Designing a minibinder against the FeS cluster biogenesis domain-containing protein from Eubacteriales

Target sequence: MKKISINKNTIEYLKDLDVHDSELKEIYCNYDKHIVVIPITLQNPNEKGVPLKLEFINVKKIDVSIYEPWGEGIYINELTVQLAKDYLSFEVLMNSGDKINIIASEMIYQCQDTV

Starting binder: QTVEEIFRFRSEAEMRSFDRFLYERYKKLREEIAGESPEFQAQFQRFYLLANGYVGNRLRGEPPPRGLERLSPEEMEEFKAMARAFKAAFREAQ

The two are predicted to dock like this:
């Protein structure tokens, strides 16, 4: 399983990452190391149940909404990214209507270690 | 016509195909409505997420999004109109 890095030079590769409908249950933030890790479980037909993680490096901001304005929902609708000067602005839109916004230098899409 | 009747499919495979179609179509329509008011765009996203959540929840065996219960009667009819439009577009694309 390959690692895919989304940085200022590879921002267009995000469109090839199919995280739509992936299950997101937890968000880990290492404040001291400026790292955020989001474990996800893929739900698409060819990769259903595959455990991956999104690892954000050199994090400057994380903002998490857990209001569920449109009802309970722990599935990703869309992950987007925009270049903002020297940083990347990532947004995870949940099917509950909540958003997770992360400003970081890089996101690494990779499989979680398995036994 | 109920929401359940609008989102009736012949098979799970058809419903999964519709789920993918709905997401891809939304991305295109979002660009087409970028000139509309912010309120219109927000309501479009709201209705899309409710529709997407409904279909996804059914595929997972989960109850409908509770946000459907929060729609006014007028909003529910607008939601259904949009849902029927997505369903019709799906049939044409088959």
């Amino acid at each position: 399983m390959k690692k895919i890095s989304i940085n200022k030079n590879t921002i267009e590769y995000l469109k090839d990452l199919d995280v739509h409908d992936s299950e997101l249950k937890e968000i880990y933030c290492n404040y001291d190391k400026h790292i955020v890790v989001i474990p996800i479980t893929l739900q698409n037909p060819n990769e259903k149940g595959v455990p991956l993680k999104l690892e954000f490096i050199n994090v400057k901001k994380i903002d998490v909404s857990i209001y569920e304005p449109w009802g309970e929902g722990i599935y990703i609708n869309e992950l987007t990214v925009q270049l903002a000067k020297d940083y990347l602005s990532f947004e995870v839109l949940m099917n509950s209507g909540d958003k997770i916004n992360i400003i970081a230098s890089e996101m690494i899409y990779q499989c979680q270690d398995t036994v | 016509q109920t929401v359940e009747e609008i989102f009736r499919f012949r098979s799970e495979a058809e419903m999964r195909s519709f789920d993918r179609f709905l997401y891809e179509r939304y991305k295109k329509l979002r660009e087409e409505i970028a000139g509309e008011s912010p309120e219109f765009q927000a309501q479009f996203q709201r209705f899309y997420l409710l529709a997407n959540g409904y279909v996804g929840n059914r595929l997972r065996g989960e109850p409908p999004p509770r946000g459907l219960e929060r729609l006014s009667p007028e909003e529910m009819e607008e939601f259904k109109a949009m849902a029927r439009a997505f369903k019709a577009a799906f049939r044409e694309a088959q």

All structures and binding effects described here are computed by a model rather than measured.

1. K27N with E62R is predicted to strongly destabilize the complex relative to the reference, the best design so far and at this point the starting binder. In the reference, binder Glu62 hydrogen-bonds to and rests against target Tyr75, while binder Lys27 grazes target Glu78. The mutant cannot be placed reliably on the target, so its contacts are unknown. Neither mutation is kept.

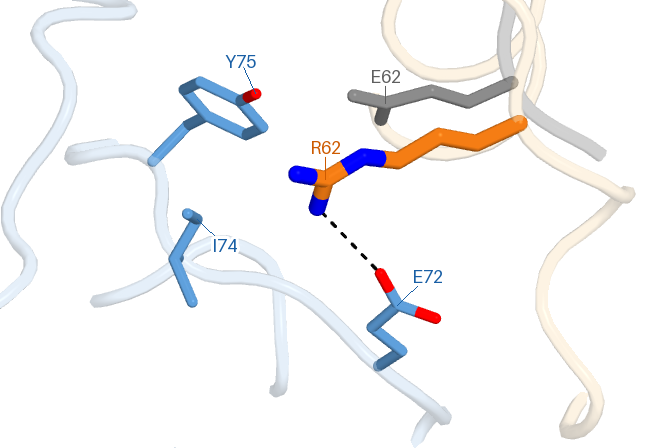
E62R near target Glu72, Ile74 and Tyr75, with the old side chain gray, the new one orange and target residues blue. Each close-up shows one of several predicted models, with close polar atoms joined by dashes; the description keeps to bonds found in a majority of the models.

2. R30D with E62W is computed to be highly unfavorable and is discarded. Binder Arg30 forms a salt bridge with target Glu78, so an aspartate could turn attraction into repulsion. This remains an inference, since no dependable pose emerges and the binder's Glu62 contact with target Tyr75 is altered too.

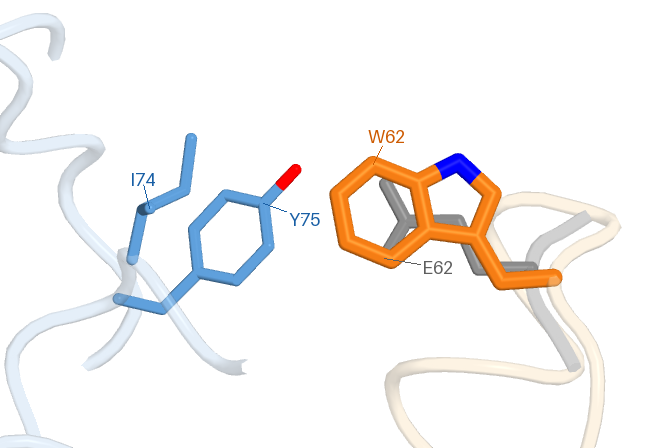
E62W beside target Ile74 and Tyr75.

3. Y23K, Y26R and E62A are predicted to destabilize the complex greatly, and the reference stands. Binder Tyr23 lies against target His20 and Glu78, whereas binder Tyr26 has no lasting contact. Losing the ring at 23 and shortening residue 62 may remove useful packing, but the mutant's placement is too uncertain to tell.

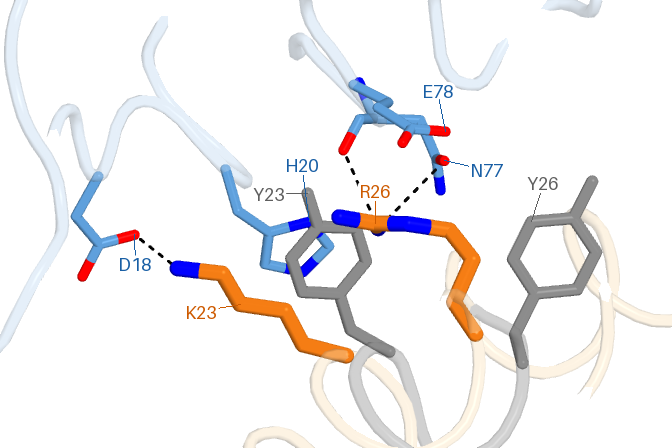
Y23K and Y26R with target Asp18, His20, Asn77 and Glu78.

4. The combination K27Q, Y48R and R60L is computed to be very unfavorable and is dropped. Binder Tyr48 and Arg60 combine hydrogen bonding with packing, against target Asn77 and Tyr75 respectively. A leucine side chain cannot hydrogen-bond, and arginine lacks tyrosine's ring, though without a credible pose neither explanation can be checked.

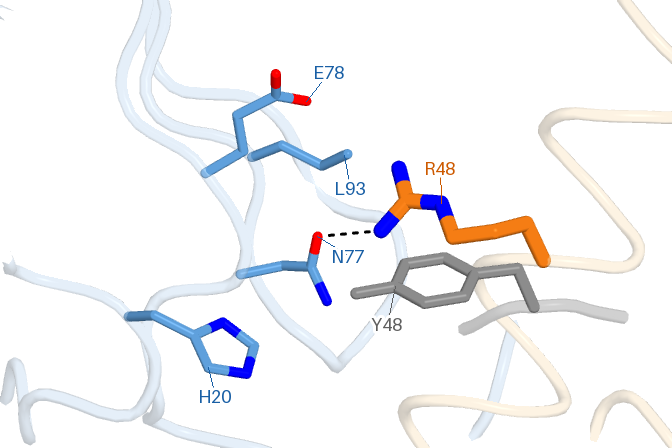
Y48R among target His20, Asn77, Glu78 and Leu93.

5. R46Y, G53P and R60M are predicted to destabilize the complex and are rejected. In the reference, binder Arg46 leans on target Trp70, binder Gly53 brushes target Asn95, and binder Arg60 holds target Tyr75. The mutant shifts on the target, and none of the new side chains makes a steady contact. Proline, which lacks a backbone NH, may contribute by distorting the binder's second helix.

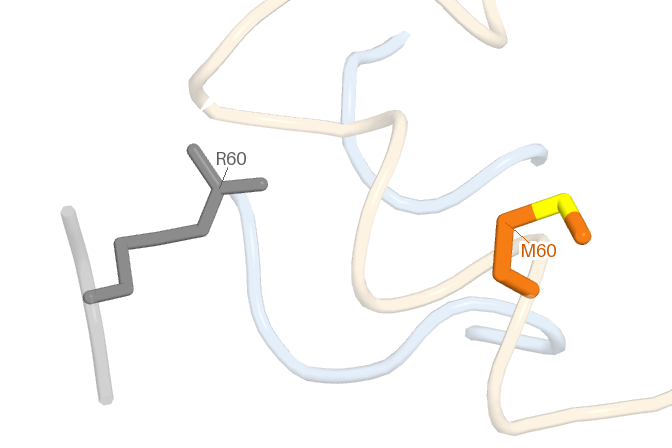
R60M with the old binder laid onto the new pose, and no target residue near enough to draw.

6. Y23V, R60K and E62M are computed to be favorable, giving a new reference. Binder Lys60 and Met62 give up their predecessors' hydrogen bonds to target Tyr75 but still pack against it, and the lysine gains a salt bridge to target Asp21. Binder Val23 keeps target His20 but loses Glu78, while binder Asp19 and Arg20 pick up contacts with that histidine. The new charge pair plausibly helps, although no mutation is tested alone.

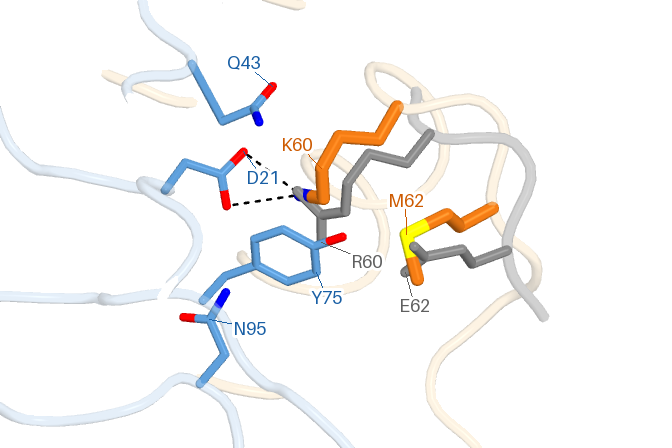
R60K and E62M with target Asp21, Gln43, Tyr75 and Asn95.

7. D19K, V23Y and R46K are predicted to stabilize the complex, and all are carried forward. Binder Asp19 sits near target Asp21, a like charge, and its replacement by lysine creates a salt bridge. The restored binder Tyr23 reaches target Asn77 and Glu78 as well as His20. Binder Lys46 keeps the contact with target Trp70, now joined by binder Leu50. Better charge matching and fuller packing probably share the credit.

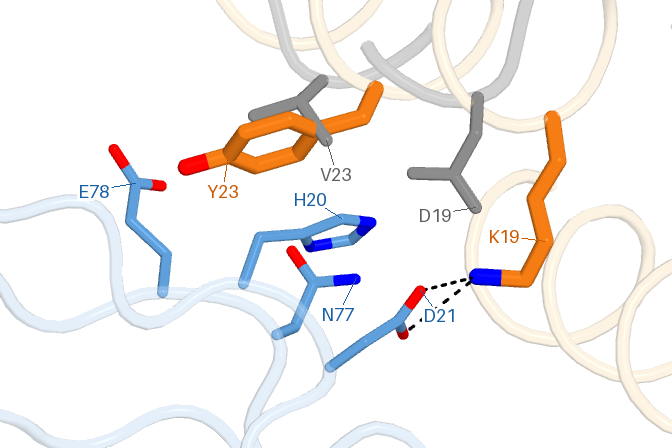
V23Y and D19K with target His20, Asp21, Asn77 and Glu78.

8. R20Y, Y23N and L49M are computed to be strongly unfavorable, leaving the reference unchanged. Binder Arg20 pairs with target Asp18, and binder Leu49 nestles among target Trp70, Asn77, Leu93 and Asn95. The mutations remove that positive charge, reshape the nestled side chain and take away the ring at 23. Any could matter, and no trustworthy pose is available to distinguish them.

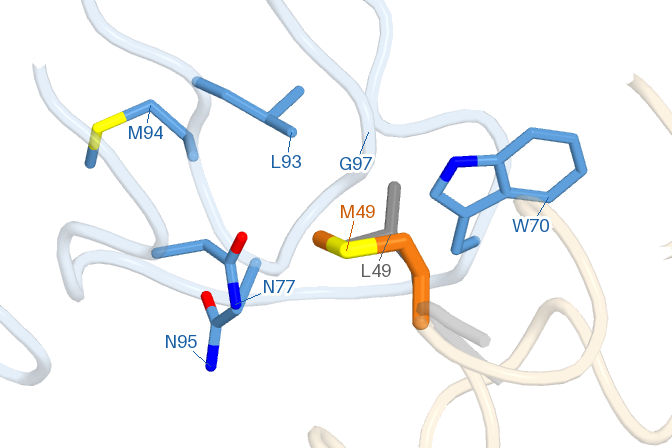
L49M among target Trp70, Asn77, Leu93 and Asn95.

9. K19Y, R20Q and K60R are predicted to destabilize the complex severely and are set aside. Binder Tyr19 hydrogen-bonds to target Asp21 in place of a salt bridge, and binder Gln20 loses target Asp18. Binder Lys60, which by now only skims target Tyr75, becomes an arginine that packs there and pairs with target Asp21. That gain apparently cannot offset the charges lost from the first helix.

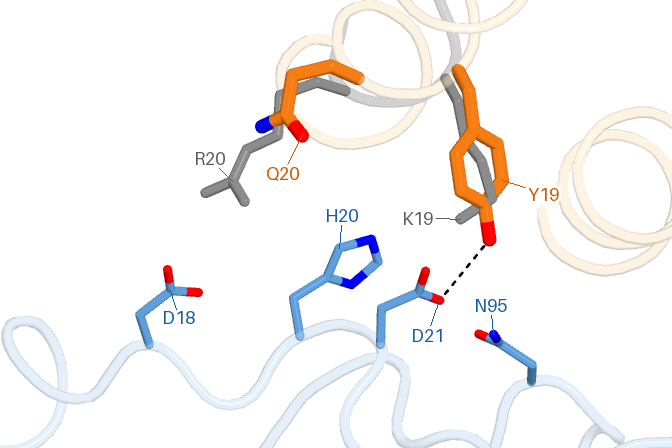
K19Y and R20Q near target Asp18, His20 and Asp21.

10. R30H with L49S is computed to be highly unfavorable and is not kept. Histidine, mostly neutral, is a poor substitute in binder Arg30's salt bridge to target Glu78. Small, polar serine is unlikely to cover target Trp70 and Leu93 as binder Leu49 does. Both readings are tentative because the binding mode is unresolved.

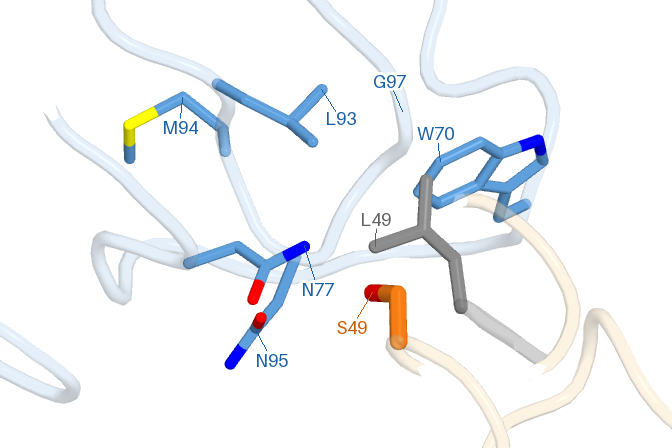
L49S with target Trp70, Asn77, Leu93 and Asn95.

11. L49A, G67L and R70H are predicted to greatly destabilize the complex, so the reference holds. In the third helix, binder Gly67 makes a backbone-to-backbone hydrogen bond with target Trp70, and binder Arg70 bonds to the backbone of target Pro69. The mutant finds no convincing placement, perhaps because these bonds are disturbed just as alanine reduces packing at 49.

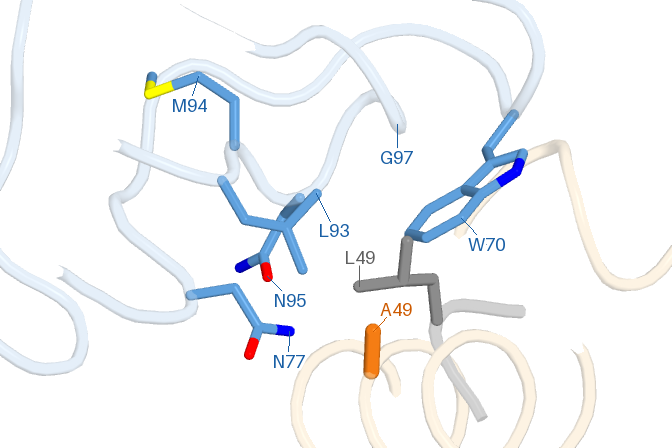
L49A facing target Trp70, Asn77, Leu93 and Asn95.

12. K60R with P63A is computed to be roughly neutral and is not adopted. Binder Arg60 replaces the lysine's glancing contact with packing on target Tyr75 and a salt bridge to target Asp21. Binder loop position 63 has no steady contact either way. The contacts do not explain why the added interactions bring no net gain.

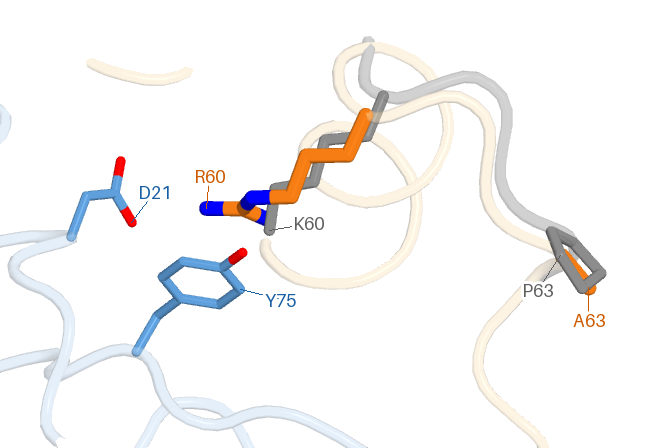
K60R and P63A with target Asp21 and Tyr75.

13. N52L with R66Y is predicted to destabilize the complex sharply, and both are discarded. Binder Leu52 still touches target Asn95 but cannot make the asparagine's hydrogen bond. Binder Tyr66 loses the arginine's salt bridge to target Glu72, and neighboring binder Gly67 loses its backbone bond to target Trp70. These polar interactions seem hard to replace with packing.

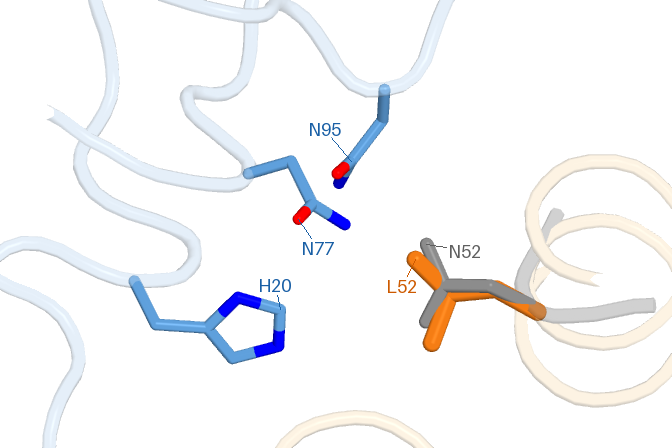
N52L near target His20, Asn77 and Asn95.

14. R25L with K60R is computed to be favorable and becomes the reference. Binder Arg60 again engages target Asp21 and Tyr75, while binder Leu49 and Asn52 let go of target Asn95. Binder position 25 has no regular target contact before or after. Since K60R brings no gain alongside P63A, the accompanying mutation seems to matter, for reasons the contacts do not reveal.

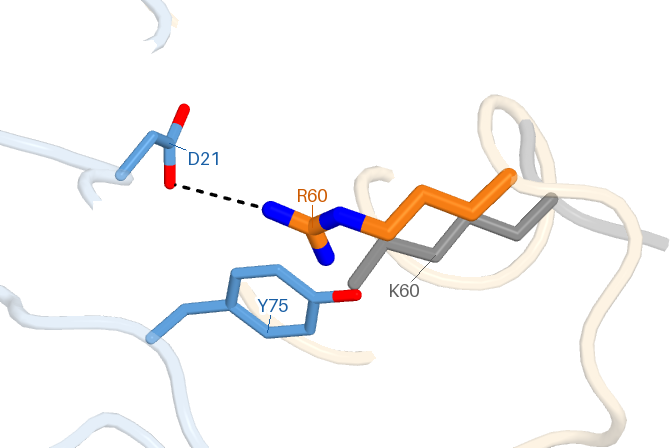
K60R beside target Asp21 and Tyr75.

15. R20K, L50F and R60S are predicted to strongly destabilize the complex and are rejected. Binder Phe50 meets target Trp70 as the leucine does, but binder Ser60 loses target Asp21 and Tyr75. Binder Lys20 fails to keep the salt bridge with target Asp18 despite its charge, suggesting that this pairing needs arginine's reach or geometry.

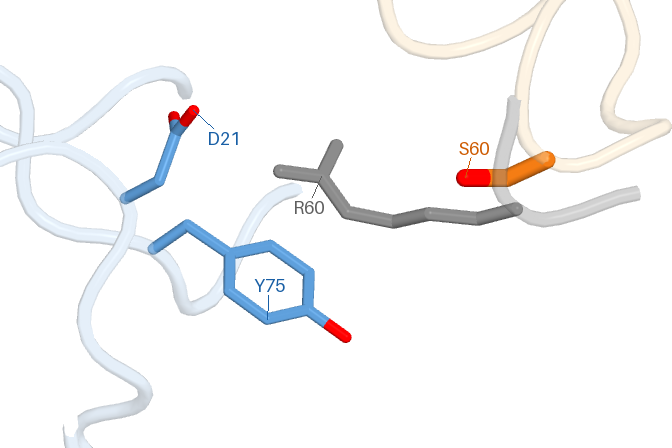
R60S with target Asp21 and Tyr75.

16. L49F with R60A is computed to be very unfavorable, and the reference stays. Binder Phe49 keeps the leucine's partners and adds target Asn95 and Gly97, while binder Ala60 loses target Asp21 and Tyr75. Either the missing arginine outweighs the wider packing, or the larger ring itself fits poorly.

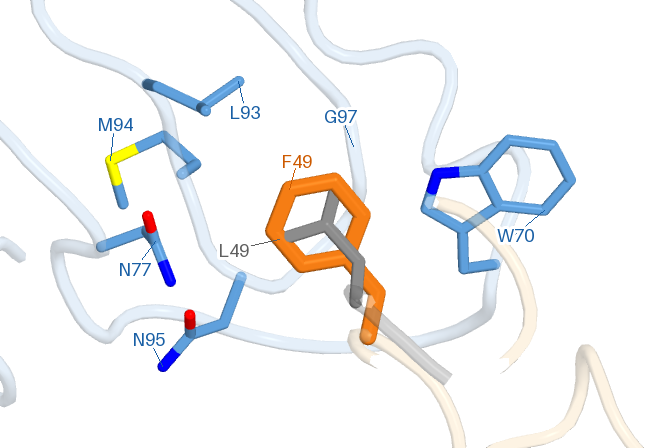
L49F among target Trp70, Asn77, Leu93, Asn95 and Gly97.

17. R20S, K27H and L49G are predicted to destabilize the complex severely and are dropped. Binder Ser20 loses target Asp18, although binder His27 hydrogen-bonds to it instead of resting on target Glu78 as the lysine does. Binder Gly49 only grazes the patch that leucine fills. A lost salt bridge and a packing gap are likely contributors.

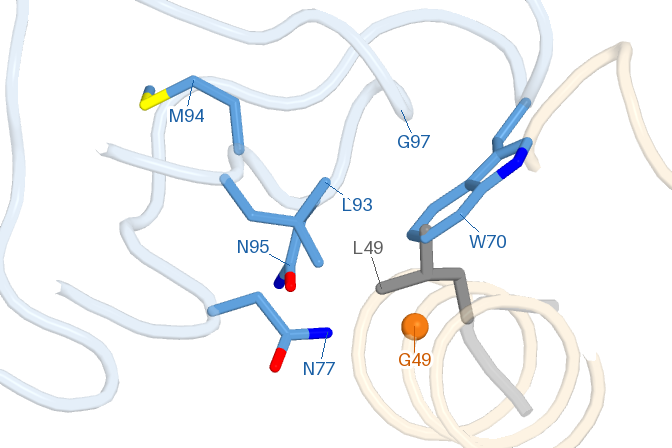
L49G opposite target Trp70, Asn77, Leu93 and Asn95.

18. L22F, Q43L and K46Q are computed to be highly unfavorable, and none is retained. Binder positions 22 and 43 have no persistent target contact in either design, and binder Gln46 lies against target Trp70 as the lysine does. The contacts leave this result unexplained.

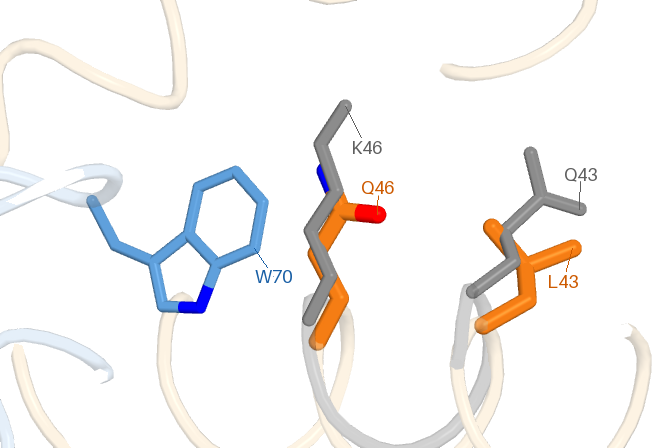
K46Q and Q43L with target Trp70.

19. R20N, R60L and G67F are predicted to greatly destabilize the complex and are discarded. The binder loses its salt bridges from position 20 to target Asp18 and from position 60 to target Asp21. Binder Phe67 packs against target Trp70 in place of glycine's backbone bond, while binder Leu50 and Arg70 lose target Trp70 and Pro69 respectively. The bulky ring may be prying the binder away from this target loop.

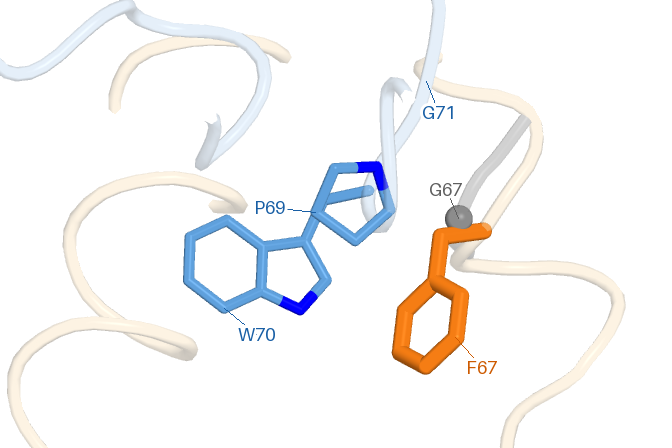
G67F beside target Pro69, Trp70 and Gly71.

The best design overall comes from trial 14 and differs from the start by D19K, R25L, R46K and E62M. Its interface is modelled with confidence, and its binding is computed to be far more favorable than that of the starting binder.

Final binder: QTVEEIFRFRSEAEMRSFKRFLYELYKKLREEIAGESPEFQAQFQKFYLLANGYVGNRLRGMPPPRGLERLSPEEMEEFKAMARAFKAAFREAQ

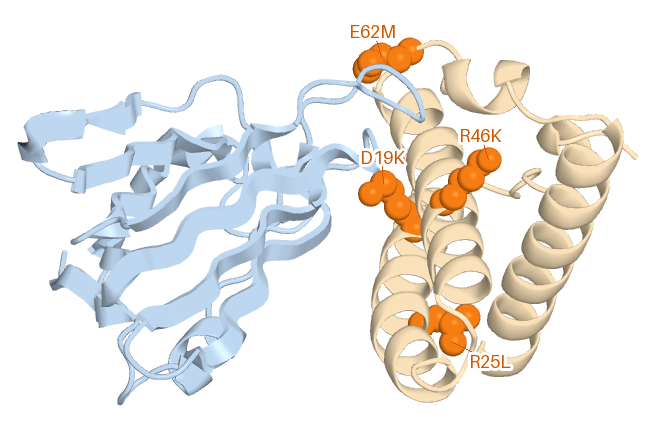
The final complex, with the target pale blue, the binder pale orange and side chains that differ from the start as orange spheres.

The predictions favor a binder that meets this target's acidic residues with positive charges: binder Lys19 and Arg60 for target Asp21, binder Arg20 for target Asp18, binder Arg30 for target Glu78, and binder Arg66 for target Glu72. Lysine is also accepted at position 60, whereas every variant lacking binder Arg20 fares much worse.

For packing, they favor binder Leu49 against target Trp70, Asn77 and Leu93, with binder Lys46 and Leu50 also on the tryptophan. Binder Tyr23 covers target His20 and Asn77, and binder Tyr48 hydrogen-bonds to that asparagine. Glycine at binder position 67 and arginine at 70 hold the backbone of the target's Pro69–Trp70 loop.

Because the mutations come in groups, these individual preferences are inferences. The predictions argue against placing acids opposite target acids, small side chains at binder position 49, uncharged ones at 20 or 60, bulk at 67, and proline within the second helix.